# An Antibody Fv on a Plasmid Stabilization Protein: Reading the Interface

Target, a plasmid stabilization protein from Bacteroidota: MKTKIKEFIGEIENAETIDEIHNVKKLKGYSTAYRWRTGDYRLGFYKDDNGIELARFVKRNDIYKVFP

Starting binder, an antibody Fv (VH and VL): VH: QVQLLESGGKLVKPGGSLRLSCAASGFTYDPPYEIWIRQAPGKGLEWISYIIPPVNLRIYADSLMGRFTISRDNAKNSLYLQMNSLRTEDTAVYYCARTEEEESDSGTPTDVTAHWGQGTLVTVSS VL: DIVMTQSPLSLPVTPGEPASISCRSSQSVLDDDGNNYLEWYLQKPGQSPQLLIYLASNRFSGVPDRFSGSGSGTDFTLKISRVEAEDAGVYYCMQEFHVQWTFGGGTKVEIK

The predicted pose of the binder on its target:
């Protein structure tokens, strides 16, 4: 998980917008919820004017059972 | 050289709010993690939250999410903890901490929680 | 959350003798990079915690070599080869593998 968090931060820093990031998906029905995918990991986060709040980081495809 | 100093701890009634501050000095770089950790009287350490600049990636202990908000002010080199809806079980010494990059014996760069403030006491009591 | 369980809760030690503290995690803290994201801290009486060991086995700068960490996955040990009076305090393990950081409950080392 630590190495994947560093990867995620790097993706955010290199992009001008969230929509430019490969493997990011905005969750339908939610205004600020997103999912980032890398290998077997899924990272659920909220994005607003204050930055990024990490809500869940799970291995496998179970993120939608726990996030949002 | 490097110093972290918490402030703002005081006696607050249940349901109240309080903002803690952590002033940093002597650091020559922005750390990857800025952290709040607390310790209830006679109890162990409990992690509360961290923030990772500059993207301000924030995460909170699940049991405290929604009542506490971590933030920072780059211009003042300061870290904050806004605490709302305080409960008696929030009574603790609150520490701020920062990471420092170390290189492991195998050459892996790693952020380690090397710097701790002296703590500030928050008492939540009727 | 990953639960960190330390044993013993209290450890009286005669000066000059070795000490051993166990930390077990409810889930593996071994990441895909081959590192165990497990730290050890000492909190001396009346002081803030101080870092001793990171990545399970690496001594932080300035930590005496009588302190050593070992283990992998879910089982970790901190050893003090010859306990000194200044080593008294509460020892905590902490995992930073997961985004939710968790401490062990602590082990109080007392000098007899």
């Amino acid at each position: 998980m630590k190495t994947k968090i560093k990867e995620f931060i790097g993706e955010i820093e290199n992009a001008e917008t969230i929509d430019e990031i490969h493997n990011v998906k905005k969750l339908k029905g939610y205004s600020t919820a997103y999912r980032w995918r890398t290998g077997d990991y899924r990272l659920g986060f909220y994005k607003d004017d204050n930055g990024i709040e990490l809500a869940r980081f799970v291995k496998r495809n179970d993120i939608y059972k726990v996030f949002p | 050289q490097v110093q972290l100093l918490e402030s703002g701890g005081k006696l607050v009634k249940p349901g109240g709010s309080l903002r803690l501050s952590c002033a940093a000095s002597g650091f020559t770089y922005d750390p990857p993690y800025e952290i709040w950790i607390r310790q209830a009287p006679g109890k162990g350490l409990e992690w509360i939250s961290y923030i990772i600049p500059p993207v301000n990636l924030r995460i909170y202990a699940d049991s405290l999410m929604g009542r506490f908000t971590i933030s920072r002010d780059n211009a003042k080199n300061s870290l904050y903890l806004q605490m709302n809806s305080l409960r008696t079980e929030d009574t603790a010494v609150y520490y701020c901490a920062r990471t420092e990059e170390e290189e492991s014996d195998s050459g892996t760069p790693t952020d380690v929680t090397a710097h701790w403030g002296q703590g500030t006491l928050v008492t939540v009591s009727s | 959350d990953i639960v960190m369980t330390q044993s013993p809760l209290s450890l009286p030690v005669t000066p000059g003798e070795p000490a051993s503290i166990s930390c077990r995690s409810s889930q593996s803290v071994l990441d895909d990079d081959g590192n165990n994201y497990l730290e050890w801290y000492l909190q001396k009486p009346g002081q803030s915690p101080q870092l001793l060991i990171y990545l399970a086995s690496n001594r932080f700068s300035g930590v005496p070599d009588r302190f050593s960490g070992s283990g992998s996955g879910t089982d970790f040990t901190l050893k003090i080869s010859r306990v000194e009076a200044e080593d008294a305090g509460v020892y905590y393990c902490m995992q930073e593998f997961h985004v939710q950081w968790t401490f062990g409950g602590g082990t109080k080392v007392e000098i007899k």

Residues were numbered sequentially along each chain.

## The site

The binder covered a nonpolar patch on the target (I5, F8, I9, I12, I52, L54, F57) edged with charge: K2, K4, K6 and R56 positive, E13 and E53 negative. In the starting model, VH CDR-H2 lay across the target's helix and strand, with V55 on I12 and L57 on F8, I9 and I52. VL D31 hydrogen-bonded to the backbone of target M1, K2 and T3, while VL E96 formed a salt bridge with target K2.

Nobody measured binding here: structures and outcomes alike were computed by a prediction model. Each mutant was compared with the current lead, the best design so far.

## CDR-H2 across helix and strand

If VH L57F and R58Y were made, binding would probably be badly compromised, so the starting design remained the current lead. L57 had packed on target F8, I9 and I52; R58 had hydrogen-bonded to the backbone of target N50. The mutant's placement was too uncertain to show what replaced these contacts. Tyrosine does lack arginine's positive charge, which may have mattered.

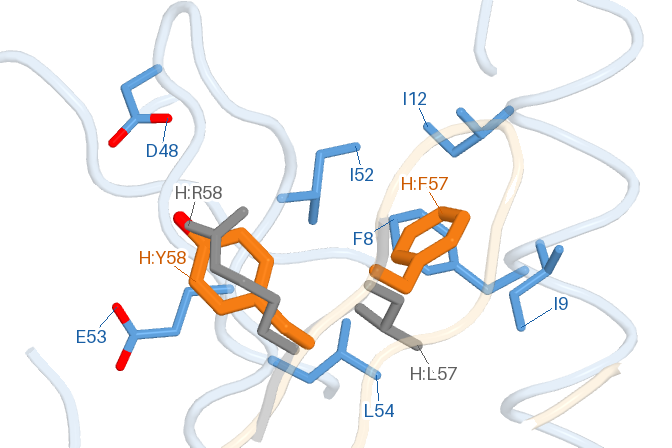
Close-up of VH R58Y and L57F near target F8, I9, I12, D48, I52, E53 and L54, with the old side chains gray, the new ones orange and the target's residues blue. The close-ups each come from a single predicted structure, whose polar contacts are dashed; a bond that most other predictions lack is treated as absent in the text.

Taken together, VH P54S and VL E96S appeared to favor binding in the model, and this mutant became the current lead. S54, like P54, only came near target E13. S96 gave up the salt bridge with target K2 and made a backbone hydrogen bond to it instead. These contacts do not clearly explain the predicted gain.

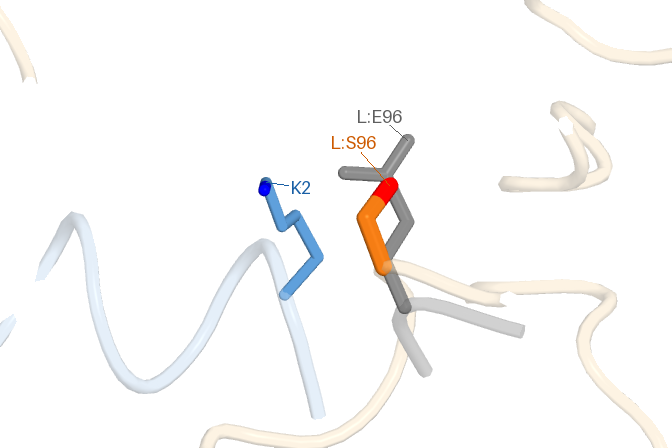
Close-up of VL E96S beside target K2.

## The light-chain loops

The mutant bearing VL D31R, H98R and Q100A was predicted to engage the target far less tightly than the current lead, which was kept. D31 had bonded to the backbone of target M1, K2 and T3, and H98 had packed on M1. The new pose was unreliable, but arginine at 31 probably met repulsion from the target's nearby lysines.

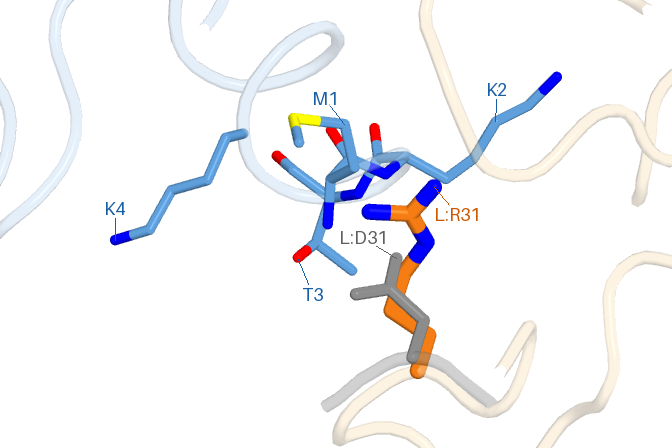
Close-up of VL D31R, laid onto the earlier design's pose, near target M1, K2, T3 and K4.

If VH V55L, VL D32K and VL F97P were introduced together, binding was predicted to weaken greatly; the current lead stood. V55 had packed on target I9, I12 and E13, D32 had sat near T3, and F97 had covered M1. No dependable pose showed their replacements. One plausible cost was D32K, which put a positive charge on a loop facing target lysines.

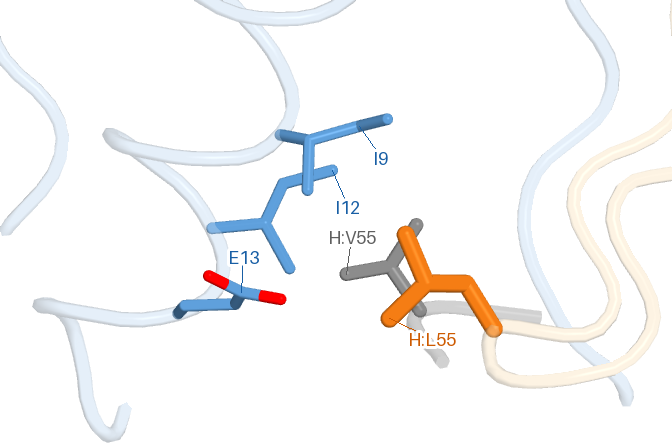
Close-up of VH V55L near target I9, I12 and E13.

## CDR-H2 and CDR-H3 over the helix

VH V55I, L57A and E103R: a far better binder, by prediction, and the new current lead. I55 kept V55's contacts with target I9, I12 and E13 and added F8, while A57 kept only I52. Residue 103 made no steady contact before or after. VH E101 and D111 gained salt bridges with target K6. Isoleucine, branched like valine but one carbon longer, may have filled the nonpolar patch better, though the three edits were not separated.

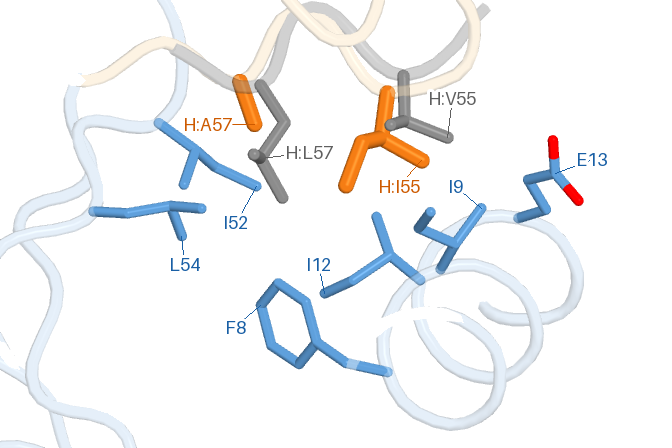
Close-up of VH V55I and L57A near target F8, I9, I12, E13, I52 and L54.

If VH A57L, VH E101P and VL V99P were made, binding would probably be compromised, and the current lead was unchanged. L57 regained target F8, and P99 touched more residues than V99 had, adding M1 and L54. Against that, I55 lost F8, and the salt bridges from E101 and D111 to K6 disappeared. Proline's stiff backbone may have strained one of the loops, but the contacts do not settle it.

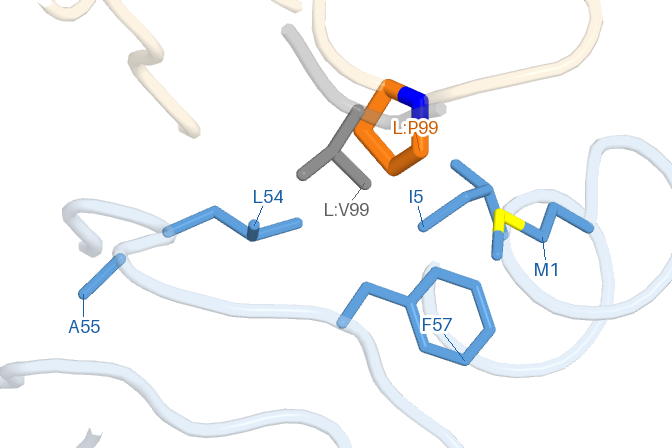
Close-up of VL V99P near target M1, I5, L54, A55 and F57.

Taken together, VH E101L and P109L appeared to favor binding, again by prediction, and this mutant became the current lead. The salt bridges from E101 and D111 to target K6 were lost, and L101 touched nothing steadily. L109, however, made a backbone hydrogen bond to K6 where P109 had merely been close. VL D31 also regained its bonds to T3. That new backbone bond may have helped offset the lost charge pairs.

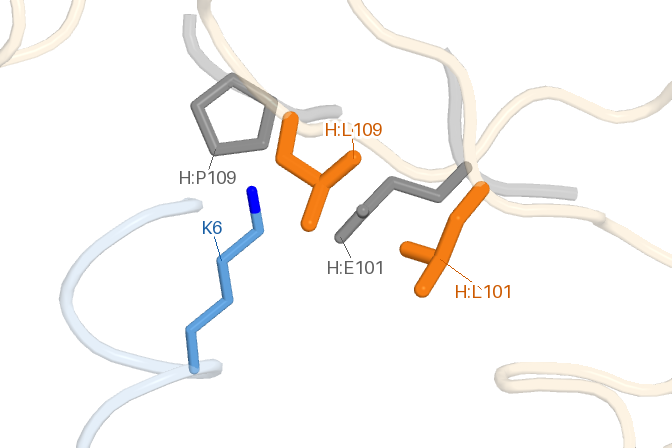
Close-up of VH P109L and E101L near target K6.

## Tyrosines and the CDR-H2 tip

The mutant bearing VH Y33D and VL Y37Q was modelled as engaging the target far less tightly than the current lead, which was retained. Y33 had sat near target K2, I5 and I9; D33 reached nothing steadily. Y37 had packed on K2, whereas Q37 was only nearby. VH D111 regained its salt bridge with K6, evidently without compensating. The loss of two aromatic rings is a likely contributor.

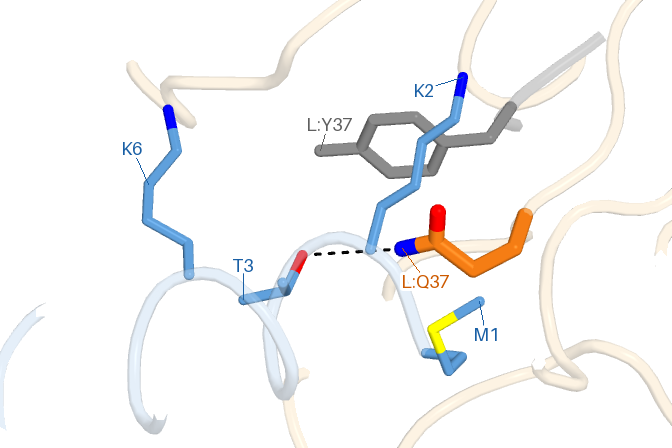
Close-up of VL Y37Q near target M1, K2, T3 and K6.

If VH S54G, I55A and T110N were introduced, binding was predicted to weaken greatly, so the current lead held. S54 had hydrogen-bonded to target E13, and G54 could only sit close by. A55 kept I9 and I12 but lost F8 and E13. N110 gained a hydrogen bond to K2. Alanine was probably too small to cover the patch that I55 had filled.

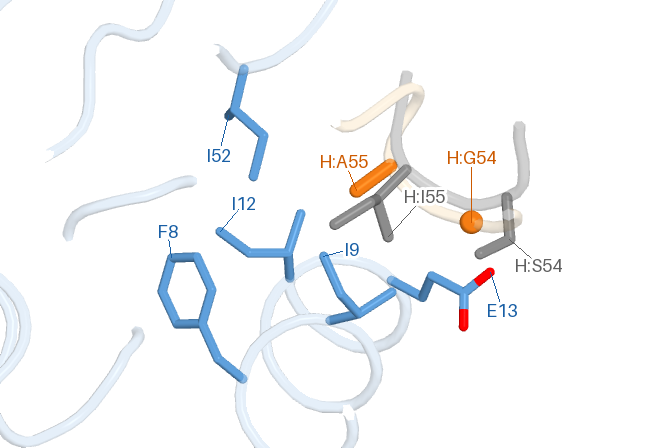
Close-up of VH I55A and S54G near target F8, I9, I12, E13 and I52.

VH E34M, VH I55V and VL Y37D: a worse binder, according to the model, and no change of lead. Residue 34 had no steady contact either way. V55 lost target F8, while D37 exchanged Y37's packing on K2 for a hydrogen bond to the backbone of M1. The shorter side chain at 55 may have left part of the patch uncovered.

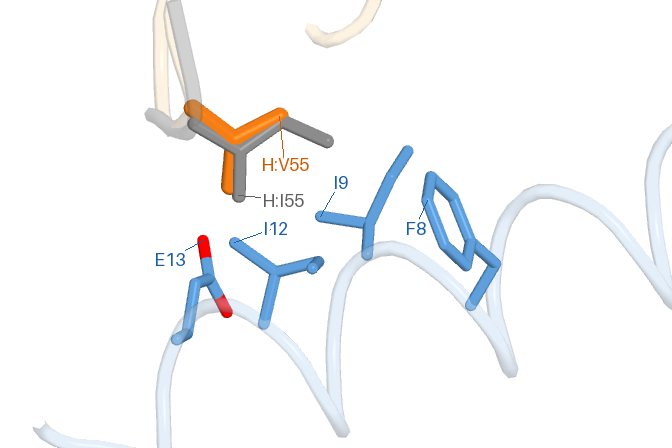
Close-up of VH I55V near target F8, I9, I12 and E13.

## Where both chains frame the target's edge

If VL D31R and V99I were made, binding would probably be severely compromised; the current lead stayed. I99 kept target I5 and F57 and added R56. R31 lost every hydrogen bond D31 had made to M1, K2 and T3, and was left merely near M1 and K4. A positive charge beside K4 was probably unfavorable.

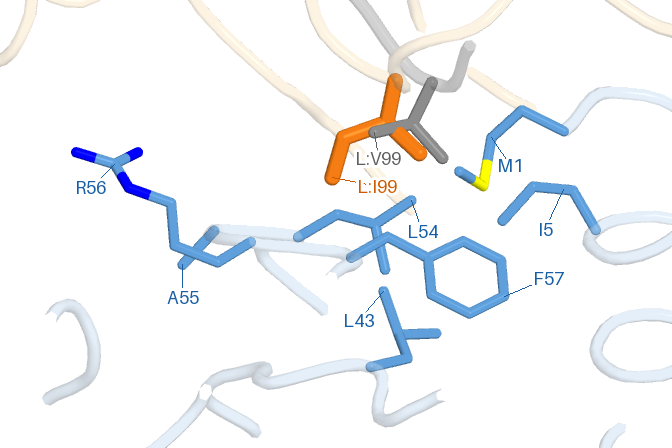
Close-up of VL V99I near target M1, I5, L43, L54, A55, R56 and F57.

Taken together, VH N56T and VL H98Y appeared to disfavor binding strongly in the prediction, and the current lead was kept. T56 preserved the backbone pairing with target I52 but lost N56's side-chain bond to the backbone of N50. Y98 lost both H98's packing on M1 and its bond to the backbone of F57. Threonine, shorter and without an amide, may simply not have replaced asparagine's reach.

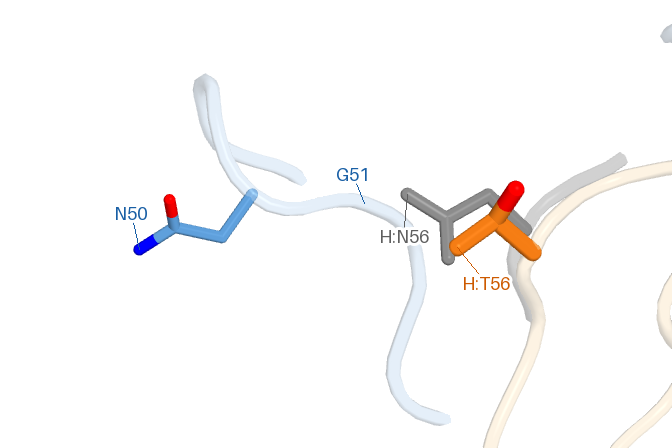
Close-up of VH N56T near target N50 and G51.

The mutant bearing VH I52E and VL Q100K was predicted to engage the target less tightly than the current lead, which remained. E52 still packed on target I9, as I52 had. K100 gained a hydrogen bond to the backbone of A55 but sat close to R56, a like charge. Placing a charged group against nonpolar I9 was probably costly too.

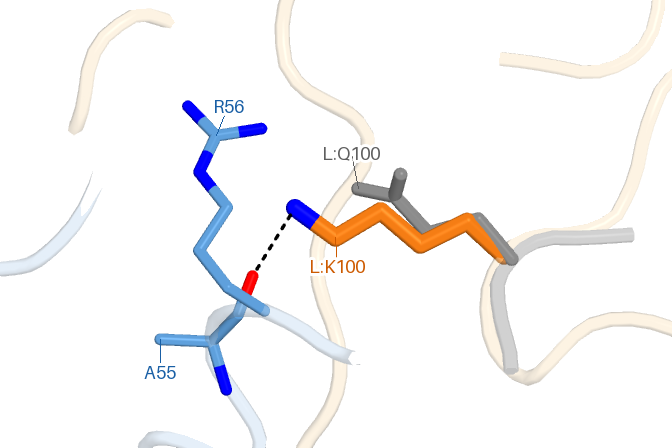
Close-up of VL Q100K near target A55 and R56.

If VH A57L and VL S96I were introduced, binding was predicted to weaken greatly, and the lead did not change. L57 packed on target F8, I52 and L54, where A57 had touched only I52. I96 gained a backbone hydrogen bond to K2. Yet I55 lost F8, perhaps because the bulkier leucine took its place there.

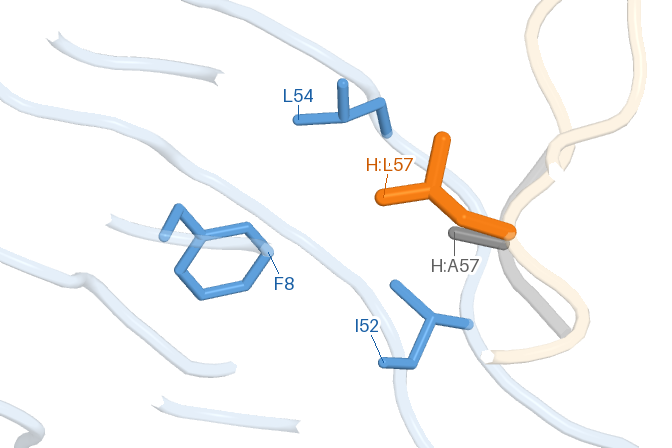
Close-up of VH A57L near target F8, I52 and L54.

VH Y33M and VL F97P: a far worse binder, as modelled, leaving the current lead in place. M33 lost Y33's loose proximity to target K2, I5 and I9. P97 kept F97's backbone hydrogen bond with K2 but no longer packed on M1. Each edit removed an aromatic ring, which may be why the prediction fell.

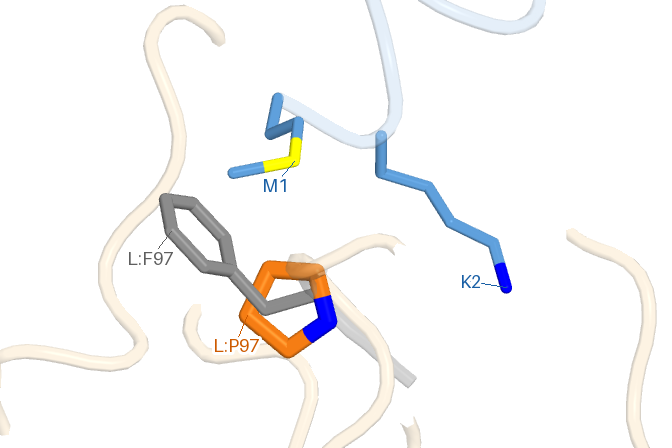
Close-up of VL F97P near target M1 and K2.

If VH Y33W and VL D31H were made, binding would probably be severely compromised, so the current lead stood. W33 actually gained packing on target K2 and I5. H31 packed on K4 but lost all of D31's hydrogen bonds to M1, K2 and T3. Losing aspartate's negative charge among lysines probably outweighed the larger ring's contacts.

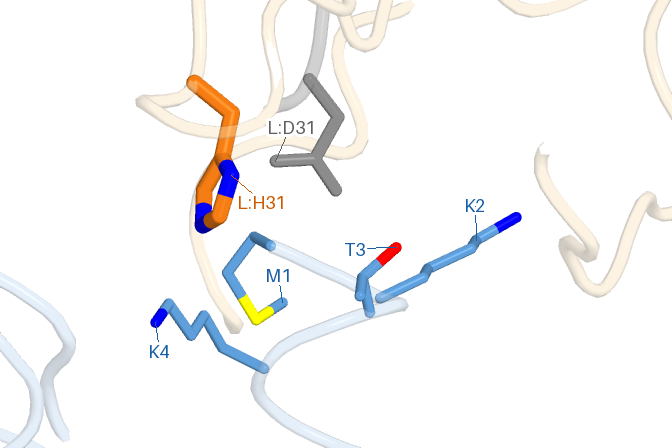
Close-up of VL D31H near target M1, K2, T3 and K4.

Taken together, VH N56Y and VL H98V appeared to disfavor binding in the model, and the current lead was retained. Y56 kept the backbone pairing with target I52 but lost the bond to the backbone of N50. V98 still packed on M1 but lost the bond to the backbone of F57, as expected of a side chain that cannot hydrogen-bond.

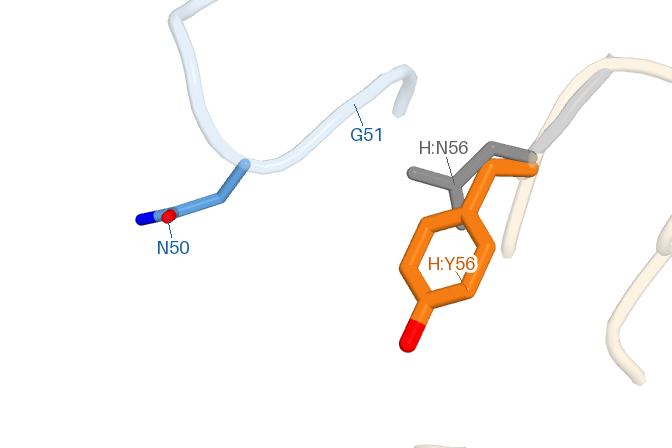
Close-up of VH N56Y near target N50 and G51.

The mutant bearing VH A57L and VL D31Y was predicted to engage the target far less tightly than the current lead, which was unchanged. L57 again reached target F8 and L54 while I55 lost F8. Y31 packed on T3 and K4 but made none of D31's hydrogen bonds. The missing negative charge was probably part of the cost.

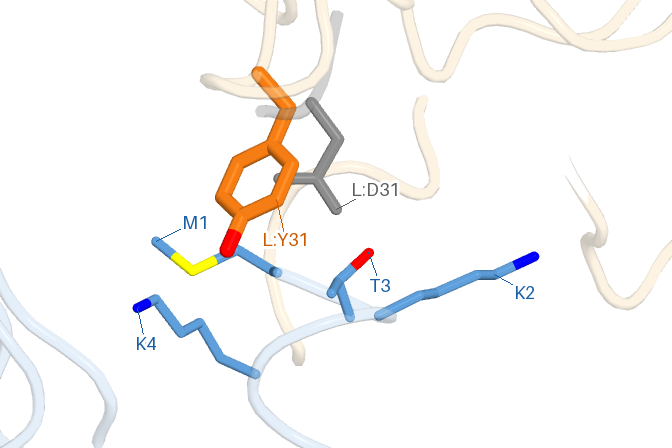
Close-up of VL D31Y near target M1, K2, T3 and K4.

## The resulting interface

The best design overall was the mutant that introduced VH E101L and P109L, which also carried VH P54S, V55I, L57A and E103R and VL E96S. It was predicted to bind far better than the starting design.

Final binder, VH and VL: VH: QVQLLESGGKLVKPGGSLRLSCAASGFTYDPPYEIWIRQAPGKGLEWISYIIPSINARIYADSLMGRFTISRDNAKNSLYLQMNSLRTEDTAVYYCARTELERSDSGTLTDVTAHWGQGTLVTVSS VL: DIVMTQSPLSLPVTPGEPASISCRSSQSVLDDDGNNYLEWYLQKPGQSPQLLIYLASNRFSGVPDRFSGSGSGTDFTLKISRVEAEDAGVYYCMQSFHVQWTFGGGTKVEIK

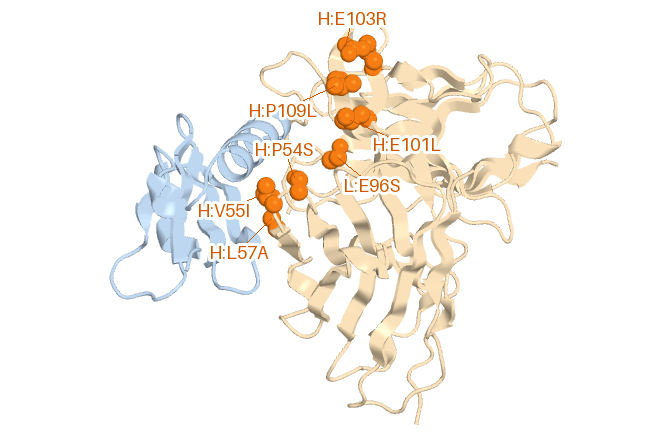
The whole final complex, with the target pale blue, the binder pale orange and the side chains that differ from the start shown as orange spheres.

## What this target wants from a binder

Every mutant combined edits, so these lessons are what the predictions favor, not isolated effects.

On VH, position 55 wants a branched nonpolar side chain that covers target F8, I9 and I12. Isoleucine was favored; valine, leucine and alanine appeared only in mutants that lost ground. Position 57 seems to want a small neighbor: alanine was carried forward, while leucine and phenylalanine fared poorly in company. N56 is best kept for its bond to the backbone of N50, and I52 for its nonpolar contact with I9.

On VL, D31 looks most valuable. Arginine, histidine and tyrosine there all accompanied large predicted losses. F97 and H98 cover target M1, and no replacement at either helped. Aromatic Y33 on VH and Y37 on VL also seem worth keeping.

Avoid adding positive charge near target K2, K4 or R56. Do not count contacts alone, either: salt bridges to K2 and K6 were given up in mutants that were predicted to improve.